# Side-chain changes in a minibinder for an ArnR1-like winged helix protein

The target was an ArnR1-like winged helix-turn-helix domain-containing protein from a Candidatus Bathyarchaeota archaeon.

Target sequence: MRRSRLEIIRGILETARRGATKTQIVYKSNLNFKLADECLARLLKAGYITVHQGNDGRAQFSTTEKGMSFLIELTRLAKAVDEIMNLEEEDKPVEPVSKLGKSY

Starting binder, 94 residues: MTKKEFKEFAKEFKKEFKKKYPDGIAELDDDILFIEFDNDENGLIVQAFIFPDGTTDYSLFDKETNDLIPPDDPDFQEAAEKVEKLIKEVKKKQ

Modelled complex:
């Protein structure tokens, strides 16, 4: 299964909303360790997440206000794409067939 | 498993895991024992998340593309069995 960069970034920002360790991000976002390192470094540099040491000394990543704004937009776009991809299944015209036929 | 029992299990698991996969990653993050290794046999990266309640979650990635391998793929099941075997071996030593 191939995931887009946007899906990966959205997953990380969502997971880190209330703080998450790298292991928690890797687990919830389905990333291998190398890809997670690369994504976290880029999100840190762009200001979408911050890092601090938690009580146990492990790094905690937290989505910034900038990251939250971006997450909201990504989520809105993902919902819109899902709605587009489902239109042909949800809003198919109900065509009456003969009085003895079926309509699905 | 208690937190103390899990911590001791994780310590022994890391030791045995590194014997089999010297280049693999093993980290204990509170109550999550995370491992990742290159399954040389099929070009896949194997992840496992081992929890104190006895459950283990797996992820498999194509090494070159980083695409996820679905759980119903025979390669996924084979990799999970390798990790489950090691978990059982370590638990027997407990």

All structures here were modelled, and every effect on binding is a prediction drawn from them rather than a measurement.

## F17L

The F17L variant was predicted to bind better than the starting design, and it became the parent for the next change. Position 17 lay in the binder's first helix, where neither phenylalanine nor leucine made lasting contact with the target. Elsewhere, the binder's Asn66 came to rest against target Leu35. The smaller side chain may have altered the binder's internal packing, but the contacts did not establish a cause.

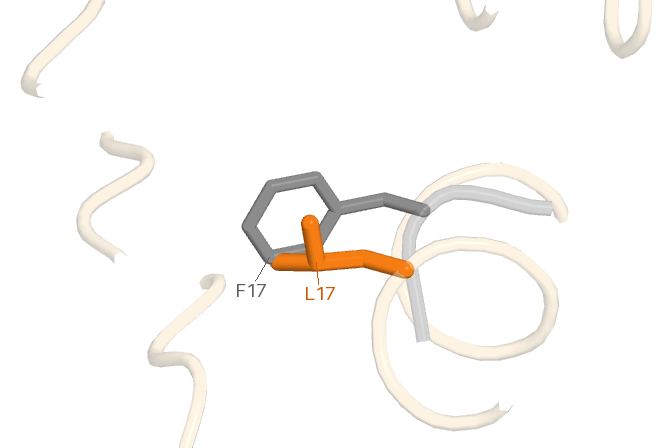
F17L is shown with the old side chain in gray and the new one in orange; target residues, blue in the close-ups, are too distant to appear here. Only one of the repeated predictions is pictured each time, with dashes for its possible hydrogen bonds; the text counts only contacts that most of the models share.

## F61S

With F61S swapped in, the binder ended up far weaker in the prediction, and the parent was kept. Phe61, on the binder's fourth strand, had lain against target Asn30, Leu31 and Asn32. With serine there, no reliable bound arrangement emerged. Serine was probably too short to reach the surface that the ring had covered.

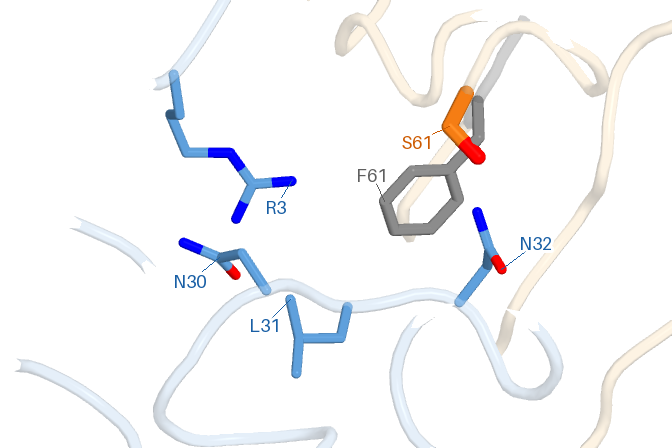
F61S is overlaid on the parent's pose, beside target Arg3, Asn30, Leu31 and Asn32.

## I25V and D67R

Introduced into the parent, I25V and D67R produced a loss in predicted binding, and neither was retained. On the binder's first strand, valine still met target Phe33, as Ile25 had. The binder's loop residue Asp67 had touched target Met1 and Arg2, whereas arginine touched only Met1. Placing a positive charge near the target's arginine-rich N-terminus was a plausible cost, although the shorter side chain at position 25 could also have contributed.

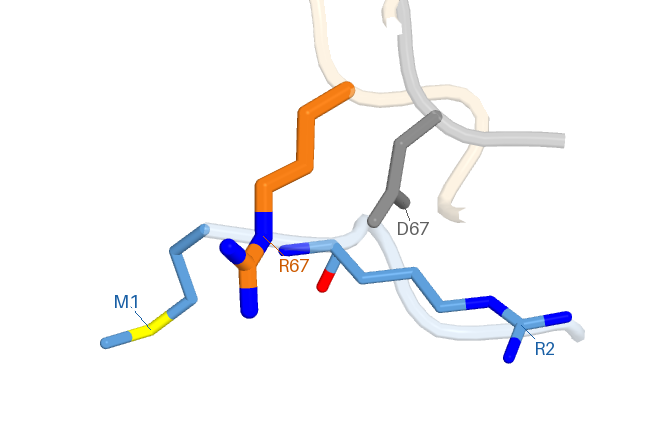
D67R is shown with target Met1 and Arg2.

## E27D, F61Q and P71V

For the variant combining E27D, F61Q and P71V, the modelled interface bound better, and all three changes were carried forward. On the binder's first strand, Glu27 had leaned on target Phe33. The shorter Asp27 instead formed a hydrogen bond with target Thr23 and a salt bridge with target Arg58.

The binder's Gln61 replaced ring packing with hydrogen bonds to the backbone of target Asn30 and Leu31 and to target Asn32. An amide can both donate and accept such bonds, which suits exposed backbone. The binder's loop position 71 had no persistent contact before or after. Its Ile45 gained packing against target Asn32 and its Asn66 a backbone hydrogen bond to target Arg3, while its Glu36 lost packing against target Phe33. The new polar contacts offered a likely explanation, but no single change could be credited.

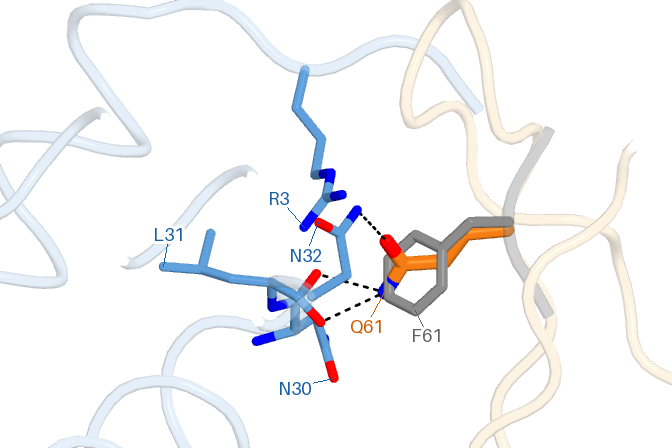
F61Q is shown with target Arg3, Asn30, Leu31 and Asn32.

## I32M

Swapping in I32M gave a stronger predicted binder, which became the parent. In the previous parent, Ile32 on the binder's second strand had only grazed target Tyr27. Methionine settled against both Thr23 and Tyr27, a turn apart on one target helix. Its longer, unbranched chain apparently spanned a gap that isoleucine had left partly empty.

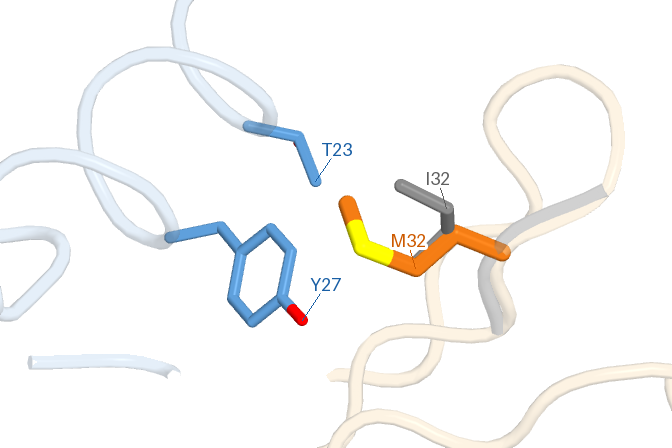
I32M is shown with target Thr23 and Tyr27, with the old binder overlaid on the new pose.

## F34A and K88E

Together, F34A and K88E produced a gain in computed binding, and both were kept. Phe34, on the binder's second strand, had pressed against target Thr23, Val26 and Phe33, whereas alanine merely brushed Thr23 and Phe33. However, the binder's Glu36 regained its packing against target Phe33, and its Phe49 recovered contact with target Val26. Removing the ring may have let these neighbors sit closer.

Position 88, in the binder's second helix, stayed clear of the target. Its charge reversal might have suited a target rich in lysine and arginine, but the two effects could not be separated.

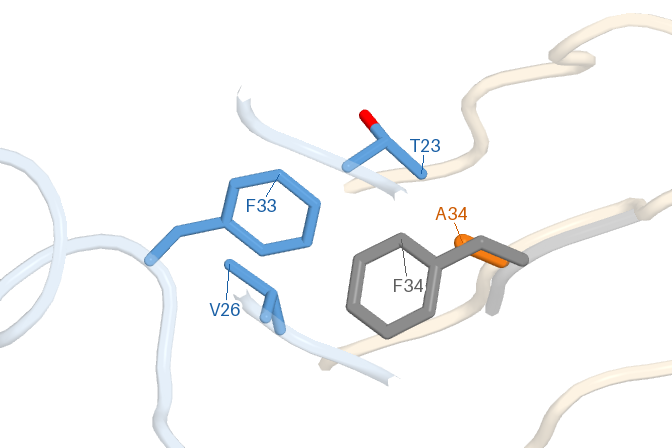
F34A is shown with target Thr23, Val26 and Phe33.

## M32Y

For the M32Y variant, the interface was predicted to bind worse, so methionine stayed. Tyrosine kept the contact with target Tyr27 but lost the one with target Thr23. The binder shifted, and its Asp29 no longer packed against target Thr21 and Thr23. A broad, rigid ring seemed to fit poorly where a flexible chain had bridged two residues.

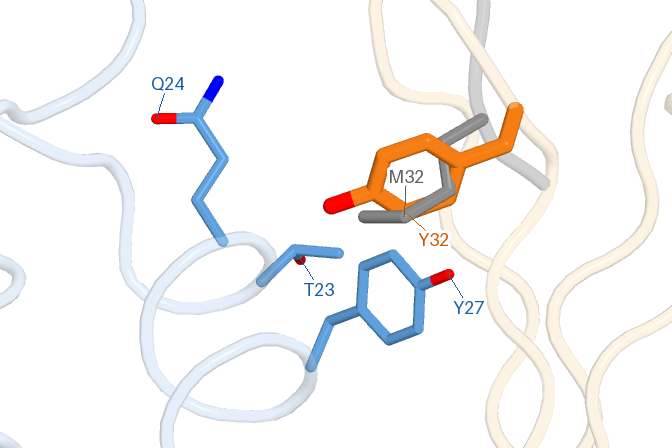
M32Y is shown with target Thr23, Gln24 and Tyr27.

## L68R

With L68R, the binder ended up weaker in the model, and the change was dropped. Leu68, in a binder loop, had nestled against target Met1, Arg3 and Asn30 while forming a backbone-to-backbone hydrogen bond with Met1. Arginine retained only a glancing contact with Asn30.

As the binder moved, its Asp67 gained a hydrogen bond to the backbone of target Arg2. However, binder Gln61 lost its bond to the backbone of target Asn30, binder Asn66 its bond to target Arg3, and binder Phe49 its packing against target Val26. Losing leucine's compact shape and adding positive charge near the target's arginines probably unseated the loop.

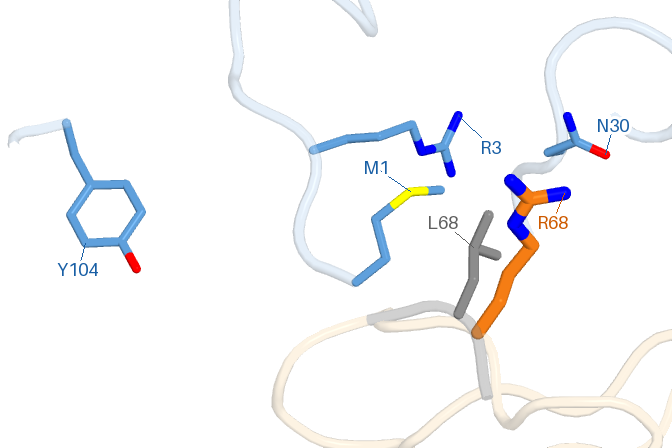
L68R is shown with target Met1, Arg3, Asn30 and Tyr104.

## L28Y, Q47I and F76L

Introduced into the parent, L28Y, Q47I and F76L lowered predicted binding, and all were discarded. Position 28, on the binder's first strand, kept its hydrogen bond to target Arg58, a backbone interaction available to either residue. On the third strand, Gln47 had bonded to the backbone of target Leu31. Isoleucine, with no polar group on its side chain, rested against target Asn32 instead. Leu76, in the binder's second helix, made a new contact with target Val97.

The binder's Met32 also reached target Gln24, and its Gln61 gained a bond to target Asn30. Its Asp29, however, lost its hydrogen bond to target Thr21 and its packing against Thr21 and Thr23. These losses may have outweighed the gains, though the responsible change remained unknown.

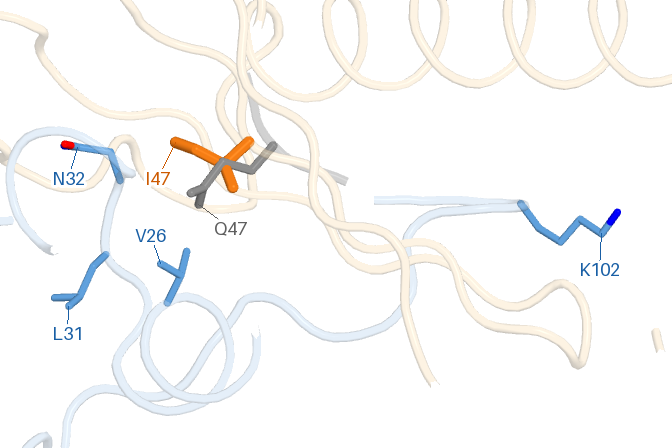
Q47I is shown with target Val26, Leu31, Asn32 and Lys102.

## D29H, F49M and L68N

For the variant carrying D29H, F49M and L68N, predicted binding was far worse, and the parent stood. The binder's Asp29, on the first strand, had supplied a hydrogen bond to target Thr21 and a salt bridge to target Arg58. Its Phe49, on the third strand, had covered target Val26 and Tyr27, and its Leu68 had held the target's N-terminus. The variant yielded no dependable bound structure. A negative charge, an aromatic ring and a nonpolar loop contact had been removed at once, and any of them could have mattered.

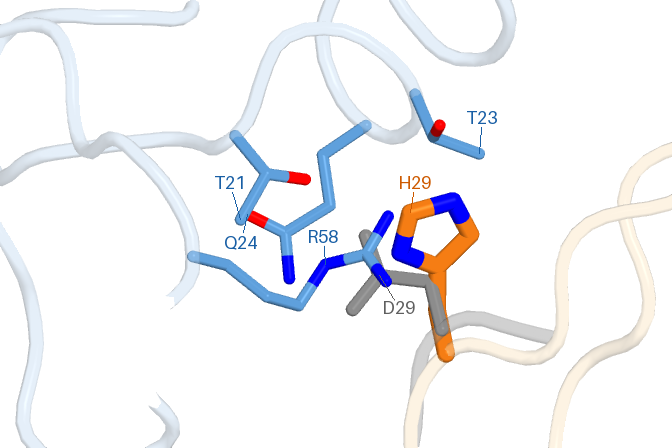
D29H is overlaid on the parent's pose, beside target Thr21, Thr23, Gln24 and Arg58.

## Q77Y

With Q77Y swapped in, the binder was expected to bind much like the parent, which was retained. Neither side chain at this position in the binder's second helix engaged the target consistently, so the added ring apparently had little to act on.

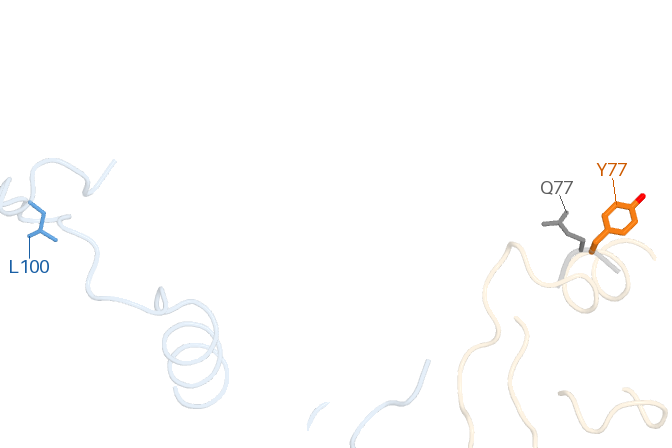
Q77Y is shown with target Leu100.

## T56V

Introduced into the parent, T56V produced essentially no net change in predicted binding and was not adopted. Thr56, on the binder's fourth strand, had made no lasting contact. Valine formed a backbone-to-backbone hydrogen bond with target Lys102 and touched target Tyr104. Both lay in the target's C-terminal tail, where flexibility may have limited the value of new contacts.

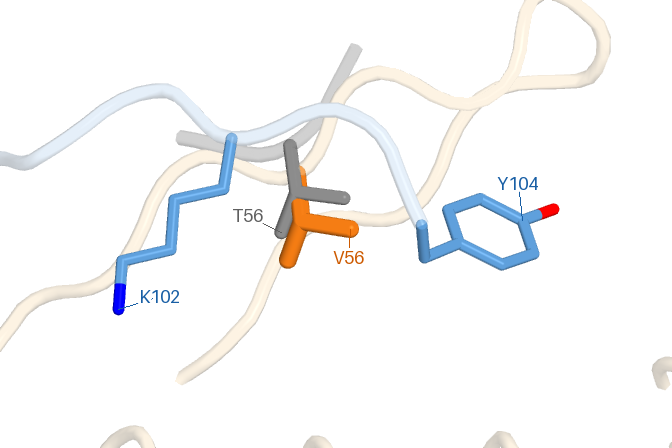
T56V is shown with target Lys102 and Tyr104.

## M32N

For the M32N variant, the modelled interface bound far worse, and methionine again stayed. Asparagine scarcely reached target Thr23 and lost target Tyr27 altogether. The binder's Asp29 also lost its hydrogen bond to target Thr21 and its packing against Thr21 and Thr23. Taken with the isoleucine and tyrosine results, this suggested that the site needed length, flexibility and nonpolar surface together.

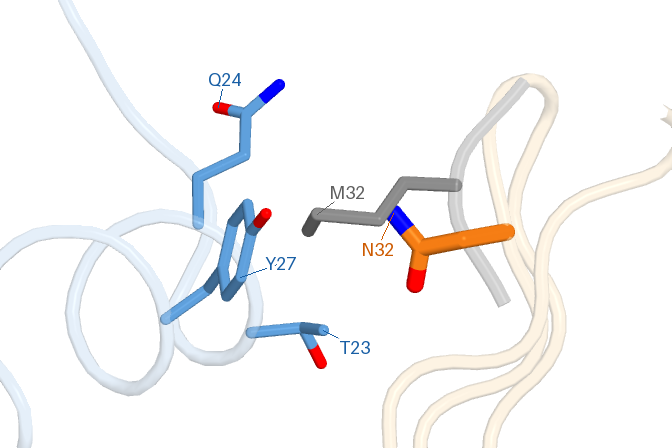
M32N is shown with target Thr23, Gln24 and Tyr27.

## L68Y and Q77V

Swapping in L68Y and Q77V left a weaker predicted binder, and neither was kept. The binder's Tyr68 preserved the backbone bond to target Met1, packed against target Met1, Asn30 and Ser98, and bonded to the backbone of Asn30. It no longer touched target Arg3, and binder Val77 made no lasting contact.

The binder's Gln47 gained packing against target Asn32, but its Gln61 lost the bond to the Asn30 backbone and its Asn66 the bond to Arg3. The same two bonds had disappeared with L68R. This pointed to the bulkier residue at position 68, although Q77V was not tested alone.

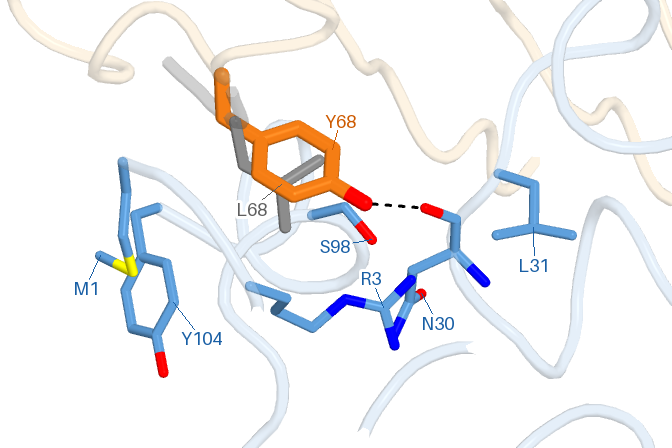
L68Y is shown with target Met1, Arg3, Asn30, Leu31, Ser98 and Tyr104.

## Q61A

Introduced alone, Q61A produced a loss in computed binding, so glutamine remained. Alanine gave up the hydrogen bonds to target Asn30, Leu31 and Asn32 and made no stable contact in their place. The binder shifted, separating its Ile45 from target Asn32 and breaking the bond between its Asn66 and target Arg3. As with serine earlier, a short side chain seemed unable to reach a patch that phenylalanine had met by packing and glutamine by hydrogen bonding.

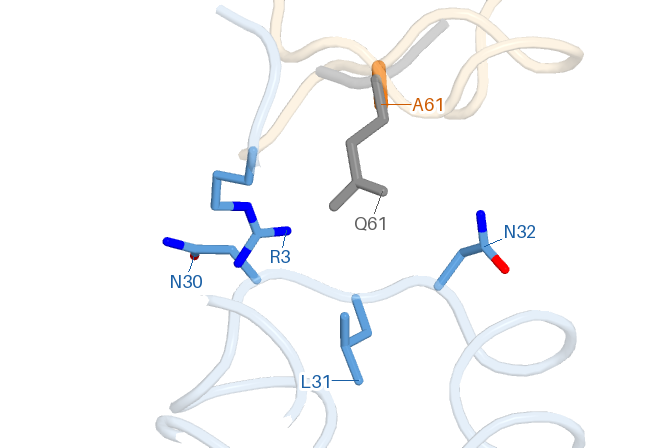
Q61A is shown with target Arg3, Asn30, Leu31 and Asn32.

## F49L and A80F

For the variant with F49L and A80F, predicted binding was far worse, and the parent was kept. The binder's Leu49 still touched target Tyr27 but no longer reached target Val26, while Phe80 in its second helix made no persistent contact. The binder moved, and its Asp67 gained a bond to the backbone of target Arg2. Its Met32 came away from target Thr23 and Tyr27, and its Phe51 from Tyr27. The ring at position 49 may have supported this whole cluster, though added bulk at position 80 could also have distorted the binder.

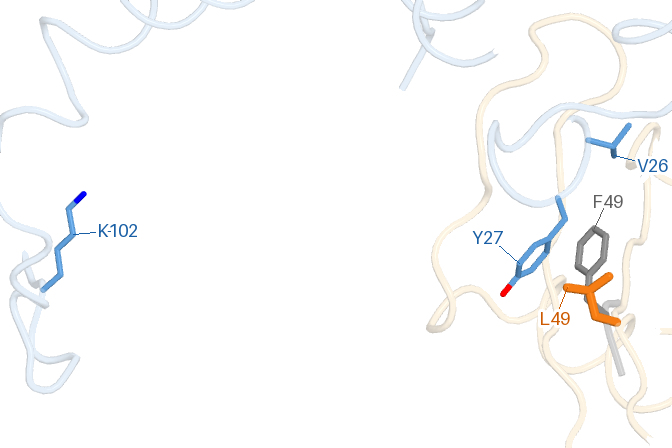
F49L is shown with target Val26, Tyr27 and Lys102.

## The resulting design

The best design carried F17L, E27D, I32M, F34A, F61Q, P71V and K88E. It was predicted to bind far better than the starting design, with a confidently modelled interface.

Final binder: MTKKEFKEFAKEFKKELKKKYPDGIADLDDDMLAIEFDNDENGLIVQAFIFPDGTTDYSLQDKETNDLIPVDDPDFQEAAEKVEKLIEEVKKKQ

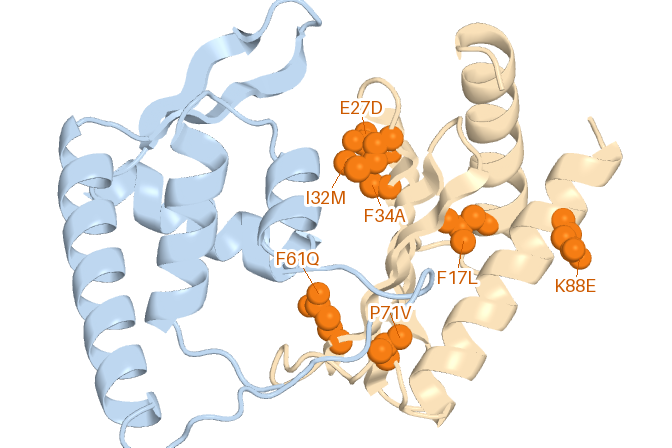
The final complex is shown with the target in pale blue, the binder in pale orange and the side chains that differ from the start as orange spheres.

## What the target asked of a binder

The predictions favored nonpolar cover for the target helix bearing Thr23, Val26 and Tyr27. A flexible methionine at binder position 32 served best, alongside Phe49, Phe51 and a hydrogen bond from Asp57 to target Tyr27. A small residue at binder position 34 was compatible with this cluster, and binder Ile25 and Glu36 met target Phe33.

Polar patches favored polar partners with enough reach. The binder's Asp27 and Asp29 paired with target Arg58 and bonded to target Thr23 and Thr21, respectively. Its Gln47 and Gln61 supplied hydrogen bonds along the target's Asn30 to Asn32 segment. At the target's N-terminus, the favored binder loop held Asn66, an acidic Asp67 and a compact Leu68.

The predictions argued against short side chains at binder position 61, tyrosine or asparagine at 32, and arginine at 68. Less certainly, because other changes accompanied them, they disfavored arginine at 67, tyrosine at 68 and replacement of Asp29, Gln47 or Phe49. Extra contacts with the target's C-terminal tail brought no evident predicted benefit.